The target was a DUF1569 domain-containing protein from Ignavibacteriaceae.

Target sequence: MTPEVYFEKLNQLKADQKPLWGKMTPQHMVEHLYKAVQSSINEISLDVYTEERKIPVLKKLFLGDRALPKEFMNPAIGPELMHLEFEDLNNAITELKNVMQRYKQFFMDNPSVKTAHPVFGYLNKEEWDIFHKKHFTHHLSQFGIPD

Starting binder sequence: SKEREKRKKAFVKKQMKVMKKYLEEAVEDGVIDPEEMKDVYDVMKSPMEKLFDLIEKFGGKPGSLEVFSHSMLF

In silico complex, binder last:
Amino acid sequence: MTPEVYFEKLNQLKADQKPLWGKMTPQHMVEHLYKAVQSSINEISLDVYTEERKIPVLKKLFLGDRALPKEFMNPAIGPELMHLEFEDLNNAITELKNVMQRYKQFFMDNPSVKTAHPVFGYLNKEEWDIFHKKHFTHHLSQFGIPD
Amino acid sequence: SKEREKRKKAFVKKQMKVMKKYLEEAVEDGVIDPEEMKDVYDVMKSPMEKLFDLIEKFGGKPGSLEVFSHSMLF
């Protein structure tokens, strides 16, 4: 993942914009991505819940060449189930840009570290770069912002 | 109860409709086989079942790391 690629795309978001699918607002989406990047660098600790024998096929499918499933609704992300951490969308975007820079620095300082993804188990930098690229692409497309 | 299980099953089916189609396409493309499709479906279904339980328990406002961890892939 190269953080600067996403800065201009994030700036296209408008606070009252409606998603093409699901229930998230732009700020819920931005904060969801923020927490995902935080967890990739151990700022949040999450347990792996996937049965170990199933992890290889999940990586093959979701960390391969295929995009994440378009229009898959995540019911946990939205006004009903997710508490917003930041004051407004602009503040949330600033914080997302900041954590993306911390992500870059974290793996420069720790090039061989693996950290936990709750579905895929322990991932290295290359695997996290693949996940975050797909995850950002998926959610930006949810608001009509193409790759 | 039977009514709660019926509501849970309907909730999970609704959320997993898109996932099932995605997995069927991956089988057609030879990326995974039908047994692997079942494993992936079951892994993706589990967080939806957990989210239903959390929604019922907290009245729809859990806001927790537990909710986040079960939704992080998407």

All structures and binding outcomes below were computed, and none was measured.

The first mutant was E36R+L73G. Binder E36, in helix 2, had touched target V57 and formed a salt bridge with K60, while L73, in the binder's tail, had packed against target F62, V119 and F120. The variant was predicted to bind more weakly than the starting design. R36 lost the salt bridge and lay near the positive target R53, and G73 only grazed the surface. Charge repulsion and lost hydrophobic packing were both plausible causes, and neither mutation was kept.

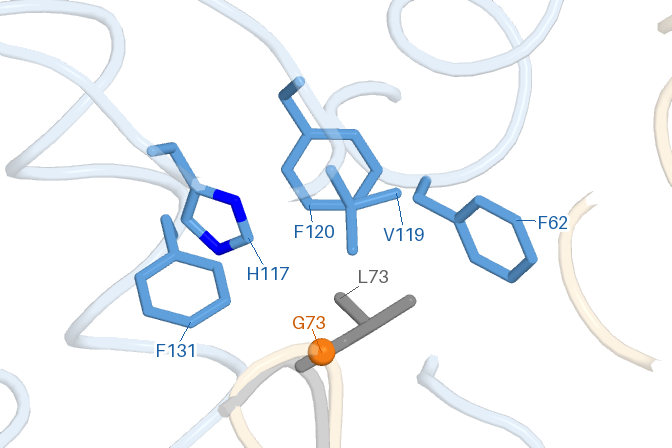
L73G beside target F62, V119 and F120, with the old side chain gray, the new one orange and target residues blue. In every panel, a dashed line is a polar contact in that particular model; a bond that most other predictions lack is treated as absent in the text.

In V31L+G60I+F68Y, the binder's loop residues V31 and G60 had made little contact, whereas F68, in helix 3, had rested on target H32, K35, A36 and L46. With these mutations, the modelled binder held the target about as firmly as before. L31 reached target K60 and L61, I60 found no lasting partner, and Y68 hydrogen-bonded to target H32 and A36. The new bonds may only have repaid the cost of removing water from a hydroxyl group. The starting design stayed.

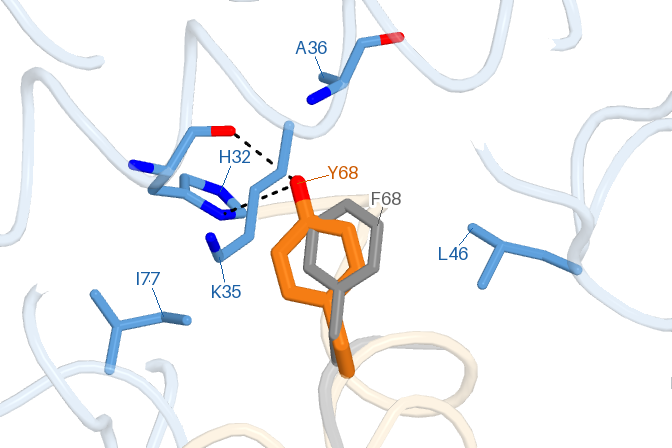
F68Y among target H32, K35, A36, L46 and I77.

Y22L+A26V+L51K changed two helices. In helix 1, Y22 had covered target L61, F62, R66 and P69 and hydrogen-bonded to the A67 backbone, and A26 had touched R66. L51, in helix 2, had met target A76. Under these mutations, the predicted interface became far weaker. L22 retained only target P69, V26 lay against L61 and R66, and K51 touched N74. Losing the tyrosine's broad coverage was a likely cause, although crowding at 26 or the new charge at 51 could have contributed.

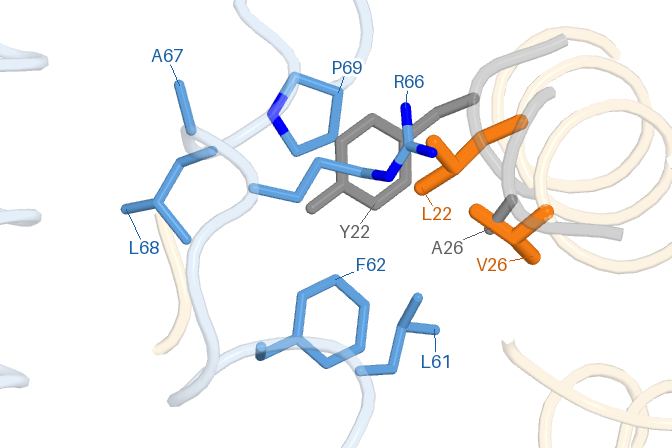
Y22L and A26V near target L61, F62, R66, A67 and P69.

Next came P47N+F74P. P47, in helix 2, had leaned on target Y49. The binder's last residue, F74, had packed against target F62, L68, P69 and F72 and made backbone hydrogen bonds to H32, N74 and H139. The calculation left affinity higher, so this became the best design so far and both mutations were carried forward. N47 added a hydrogen bond to target Y49, while P74 touched just F72 and H138. The new bond, or relief from proline within a helix, may have helped, but neither mutation was tried alone.

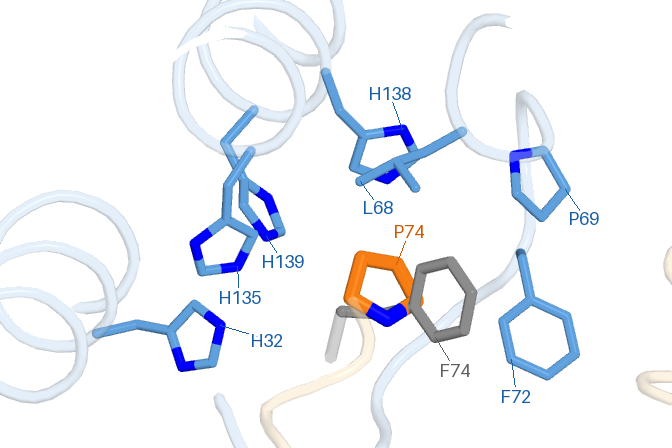
F74P with target H32, L68, P69, F72, H138 and H139.

V43D+N47L altered helix 2, where V43 had packed against target T50, K54 and L58, and N47 had bonded to Y49. Once these mutations were in place, the binder was expected to bind more loosely than the best design so far. D43 formed a salt bridge with target K54 but gave up T50 and L58, and L47 touched Y49 without a hydrogen bond. Binder D39 also lost its bridge to target R53. The new ion pair apparently could not cover these losses.

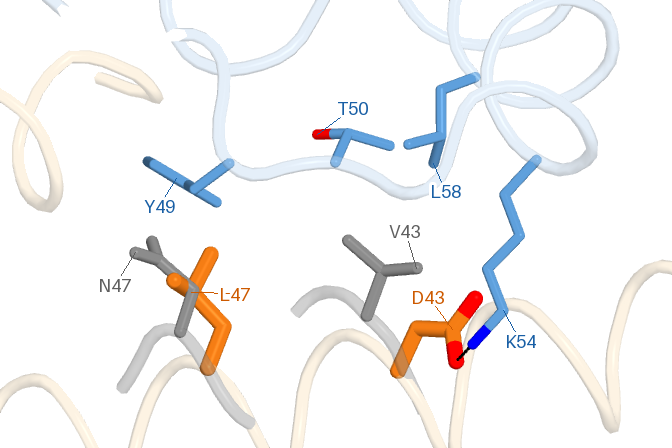
V43D and N47L beside target Y49, T50, K54 and L58.

M19F+E36P+M72Y touched all three helices. M19 had contacted target F62 and F72, E36 had paired with target K60, and M72 had filled a pocket lined by target A36, H117, P118, W128 and F131. The variant showed far weaker predicted binding than the best design so far. F19 kept the same partners, as did Y72, which added hydrogen bonds to target A36 and S39. P36 lost the salt bridge. Proline may have disturbed helix 2, or the rigid tyrosine may have strained the pocket.

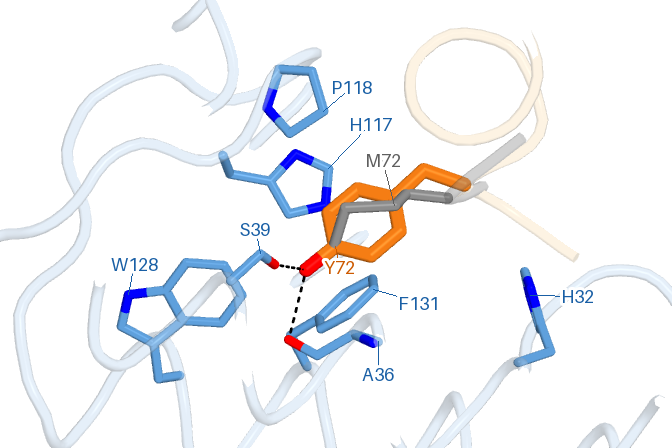
M72Y among target A36, S39, H117, P118, W128 and F131.

M19Y+Y22M concerned helix 1, where M19 had met target F62 and F72, and Y22 had spanned L61, F62, R66 and P69. With this pair, the binder was computed to hold the target just as firmly, and the best design so far stood. Y19 added target P69. M22 lost the hydrogen bond to target A67 but kept all four packing partners, unlike the earlier leucine. Reach therefore seemed more important at 22 than the hydroxyl, though Y19 may have compensated.

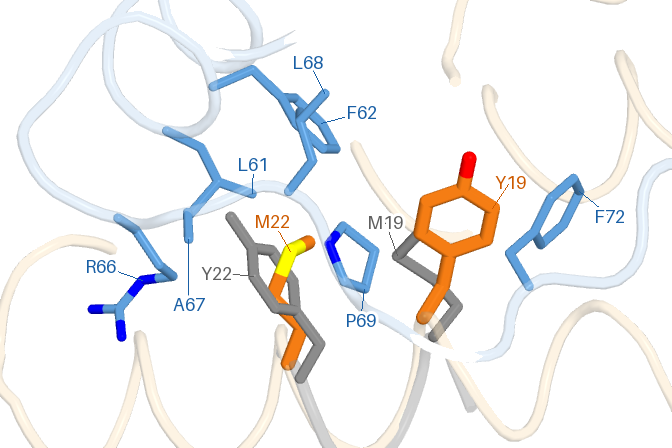
Y22M and M19Y near target L61, F62, R66, P69 and F72.

In E25D+M48I+L65F, E25 of helix 1 had only brushed target R66, M48 of helix 2 had touched target F72, and L65 of helix 3 had rested on target I44 and L46. Under these mutations, the modelled interface became neither stronger nor weaker, and none was retained. D25 stayed marginal, I48 kept its partner, and F65 made no persistent contact. The packing at 65 was evidently dispensable.

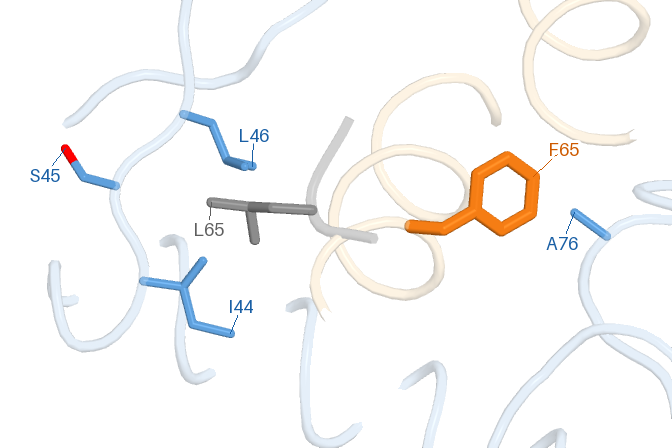
L65F near target I44, S45, L46 and A76.

L73F+P74H returned to the tail, where L73 had contacted target F62, V119 and F120, and P74 had met F72 and H138. The prediction left affinity where it was, so the tail stayed unchanged. F73 spread across target F62, L68, P69, F72 and F120, and H74 hydrogen-bonded to F72 and H139. Taken with the glycine mutant, this suggested that either of two large hydrophobic residues could serve at 73.

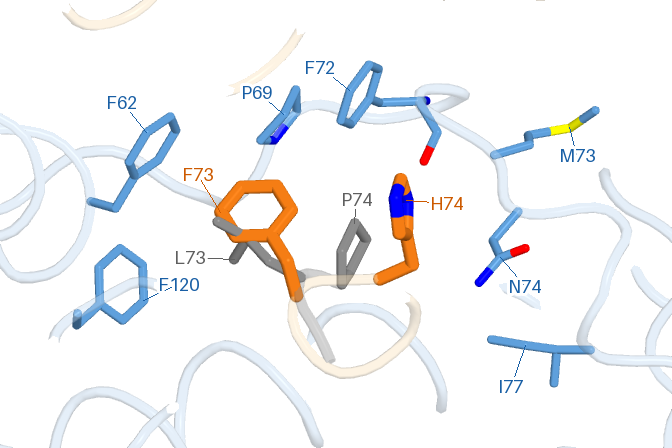
P74H and L73F with target F62, P69, F72, N74 and F120.

A26Y+I32F enlarged two residues. A26, in helix 1, had touched target R66, and I32, in the following loop, had touched L61. Once both were replaced, the binder was predicted to bind far more loosely than the best design so far. Y26 contacted target L61 and R66, and F32 contacted V57, K60 and L61. These added contacts did not explain the drop. Crowding was possible, since both mutants that enlarged position 26 fared much worse, though each carried other mutations.

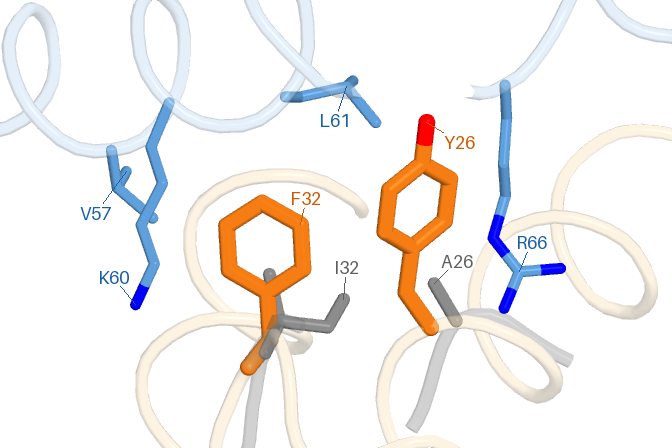
I32F and A26Y beside target V57, K60, L61 and R66.

F11Y+V18A+M19I ran along helix 1. F11 had packed against target P75, V18 against F72, and M19 against F62 and F72. The variant's expected binding was on par with the best design so far, which remained in place. Y11 kept target P75, A18 fell out of contact, and I19 touched P69 and F72. This face seemed to tolerate modest changes while it stayed largely hydrophobic.

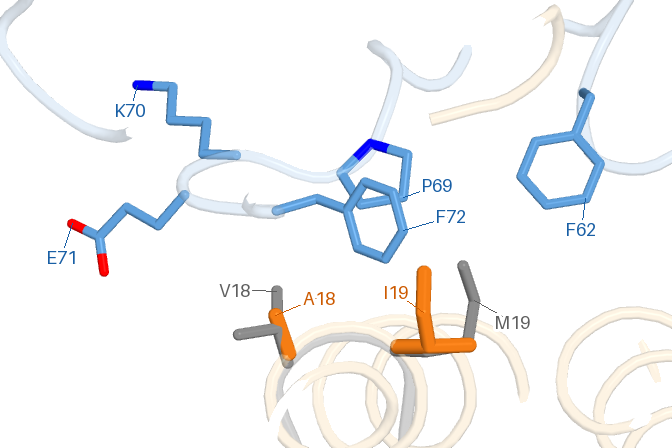
M19I and V18A near target F62, P69 and F72.

In V31I+V43Y+G60Y, the loop residue V31 had made a backbone hydrogen bond to target K60, V43 in helix 2 had covered target T50, K54 and L58, and G60, in another loop, had grazed target L81 and H83. With these mutations, the modelled binder held on about as firmly, and none was carried forward. I31 made little contact, Y43 added target Y49, V119 and a hydrogen bond to T50, and Y60 lay on A76, L81 and M82. There was apparently room for large rings, but filling it brought no net gain.

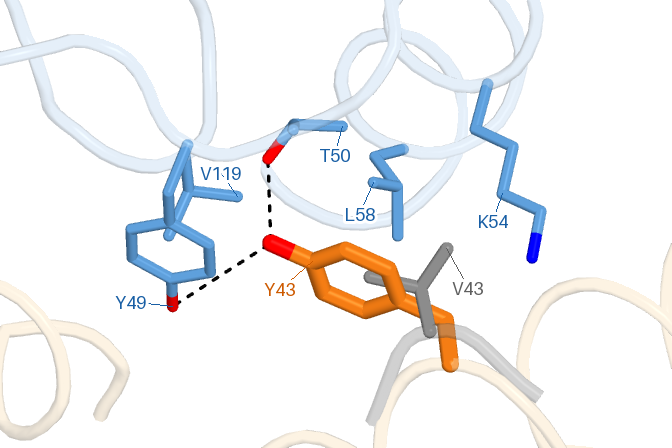
V43Y among target Y49, T50, K54, L58 and V119.

S69N+H70F+P74L changed helix 3 and the tail. S69 had touched target L46 and P118, H70 had met Y49, and P74 had met F72 and H138. Under these mutations, the computed interface was about as strong as that of the best design so far, which was kept. N69 retained target L46, F70 retained Y49, and L74 retained F72. Preserving one partner apiece may have been enough.

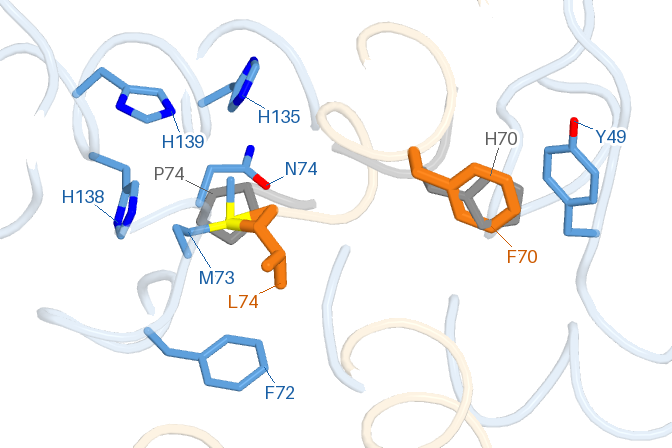
P74L and H70F with target Y49, F72 and H138.

M48Q+S69A+S71M followed. M48, in helix 2, had packed against target F72. In helix 3, S69 had touched target L46 and P118, and S71 had made a backbone hydrogen bond to target N74. Predicted affinity came out higher, and all three mutations entered the best design so far. Q48 kept target F72 and bonded to the M73 backbone, while A69 took over the bond to N74. M71 occupied the pocket of target A36, H117, P118, W128 and F131, previously held by binder M72. Helix 3 had thus been reseated, turning binder M72 toward target Y49 and H70 toward target H32. This arrangement may have fitted better, but no single mutation could be credited.

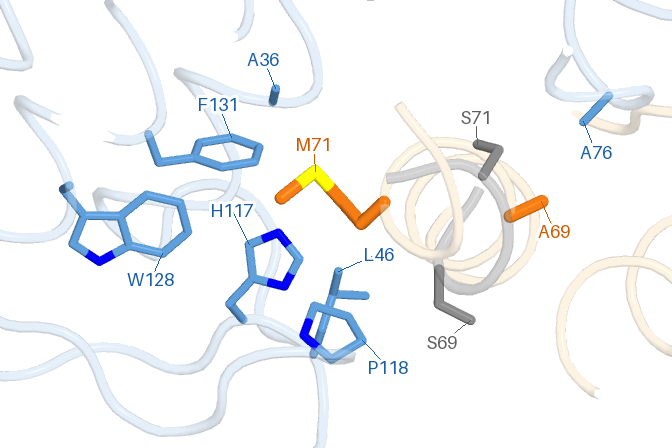
S71M and S69A, with the old binder laid onto the new pose, near target A36, L46, H117, P118, W128 and F131.

Q15I+M19D+Q48L involved helices 1 and 2. Q15 and Q48 had each touched target F72 and hydrogen-bonded to the M73 backbone, and M19 had packed against F62 and F72. Once mutated, the binder was predicted to bind more loosely, so the mutations were dropped. The pose shifted. I15 and L48 touched target M73 without bonding to it, while D19 bonded to it but left F62. The lost glutamine bonds probably mattered, as may a charge at 19, where tyrosine and isoleucine had been tolerated.

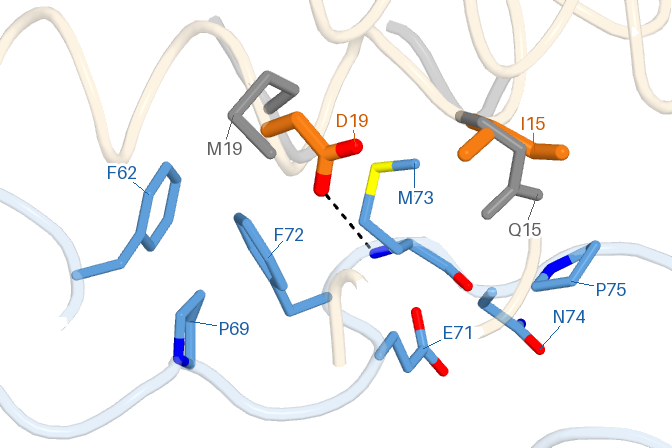
Q15I and M19D beside target F62, F72, M73, N74 and P75.

In H70Y+P74F, H70 of helix 3 had hydrogen-bonded to target H32 and N74 and packed against K35, I77 and M82, while the terminal P74 had touched target F72. The variant showed predicted binding on par with the best design so far and was not kept. The pose moved, with Y70 on target Y49 and F74 against F62, P69 and F72, its backbone bonded to H32 and H139. These resembled the starting contacts, suggesting that this end of the binder had more than one workable arrangement.

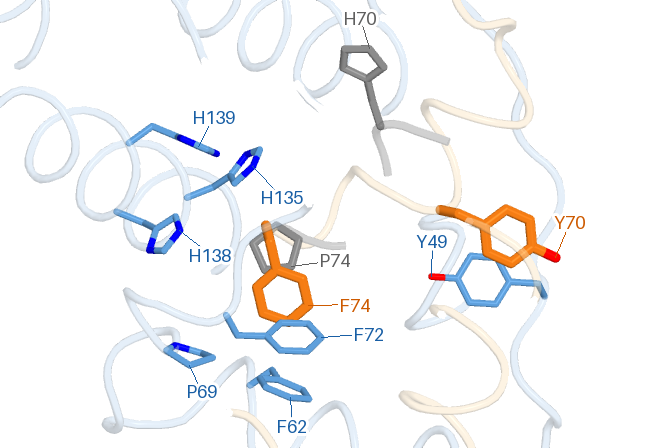
P74F and H70Y with target Y49, F62, P69, F72 and H139.

The best design overall was P47N+M48Q+S69A+S71M+F74P. It was predicted to bind better than the start, with a confidently modelled interface.

Final binder sequence: SKEREKRKKAFVKKQMKVMKKYLEEAVEDGVIDPEEMKDVYDVMKSNQEKLFDLIEKFGGKPGSLEVFAHMMLP

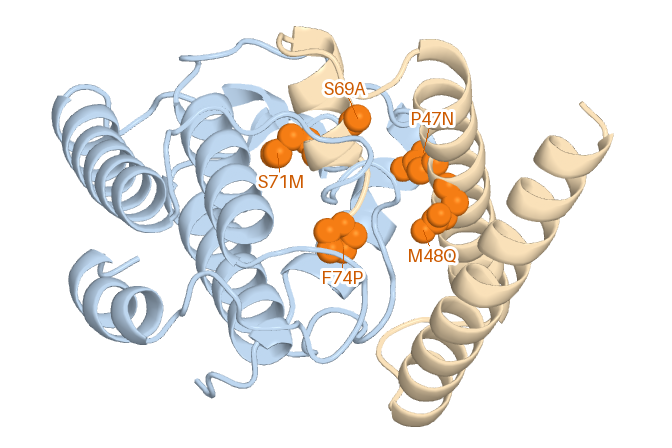
The final complex, with the target pale blue, the binder pale orange and side chains that differ from the start as orange spheres.

Because mutations always came in groups, lessons about single positions remained inferences. The predictions favored hydrophobic cover over target L58, L61, F62, P69 and F72, supplied by binder positions 19, 22, 40, 43 and 44, with a far-reaching tyrosine or methionine at 22. They favored methionine in the pocket by target W128 and F131, finally from position 71, and glutamines at 15 and 48 bonding to the target M73 backbone. Acidic binder residues 29, 36 and 39 matched target R66, K60 and R53. Asparagine at 47 belonged to an improved design, although its bond to target Y49 did not persist, and position 74 accepted varied side chains.

The predictions disfavored mutants with leucine at 22, anything tried larger than alanine at 26, arginine or proline at 36, aspartate at 19 or 43, tyrosine in the methionine pocket, or glycine at 73. Extra contacts alone did not reliably raise predicted affinity.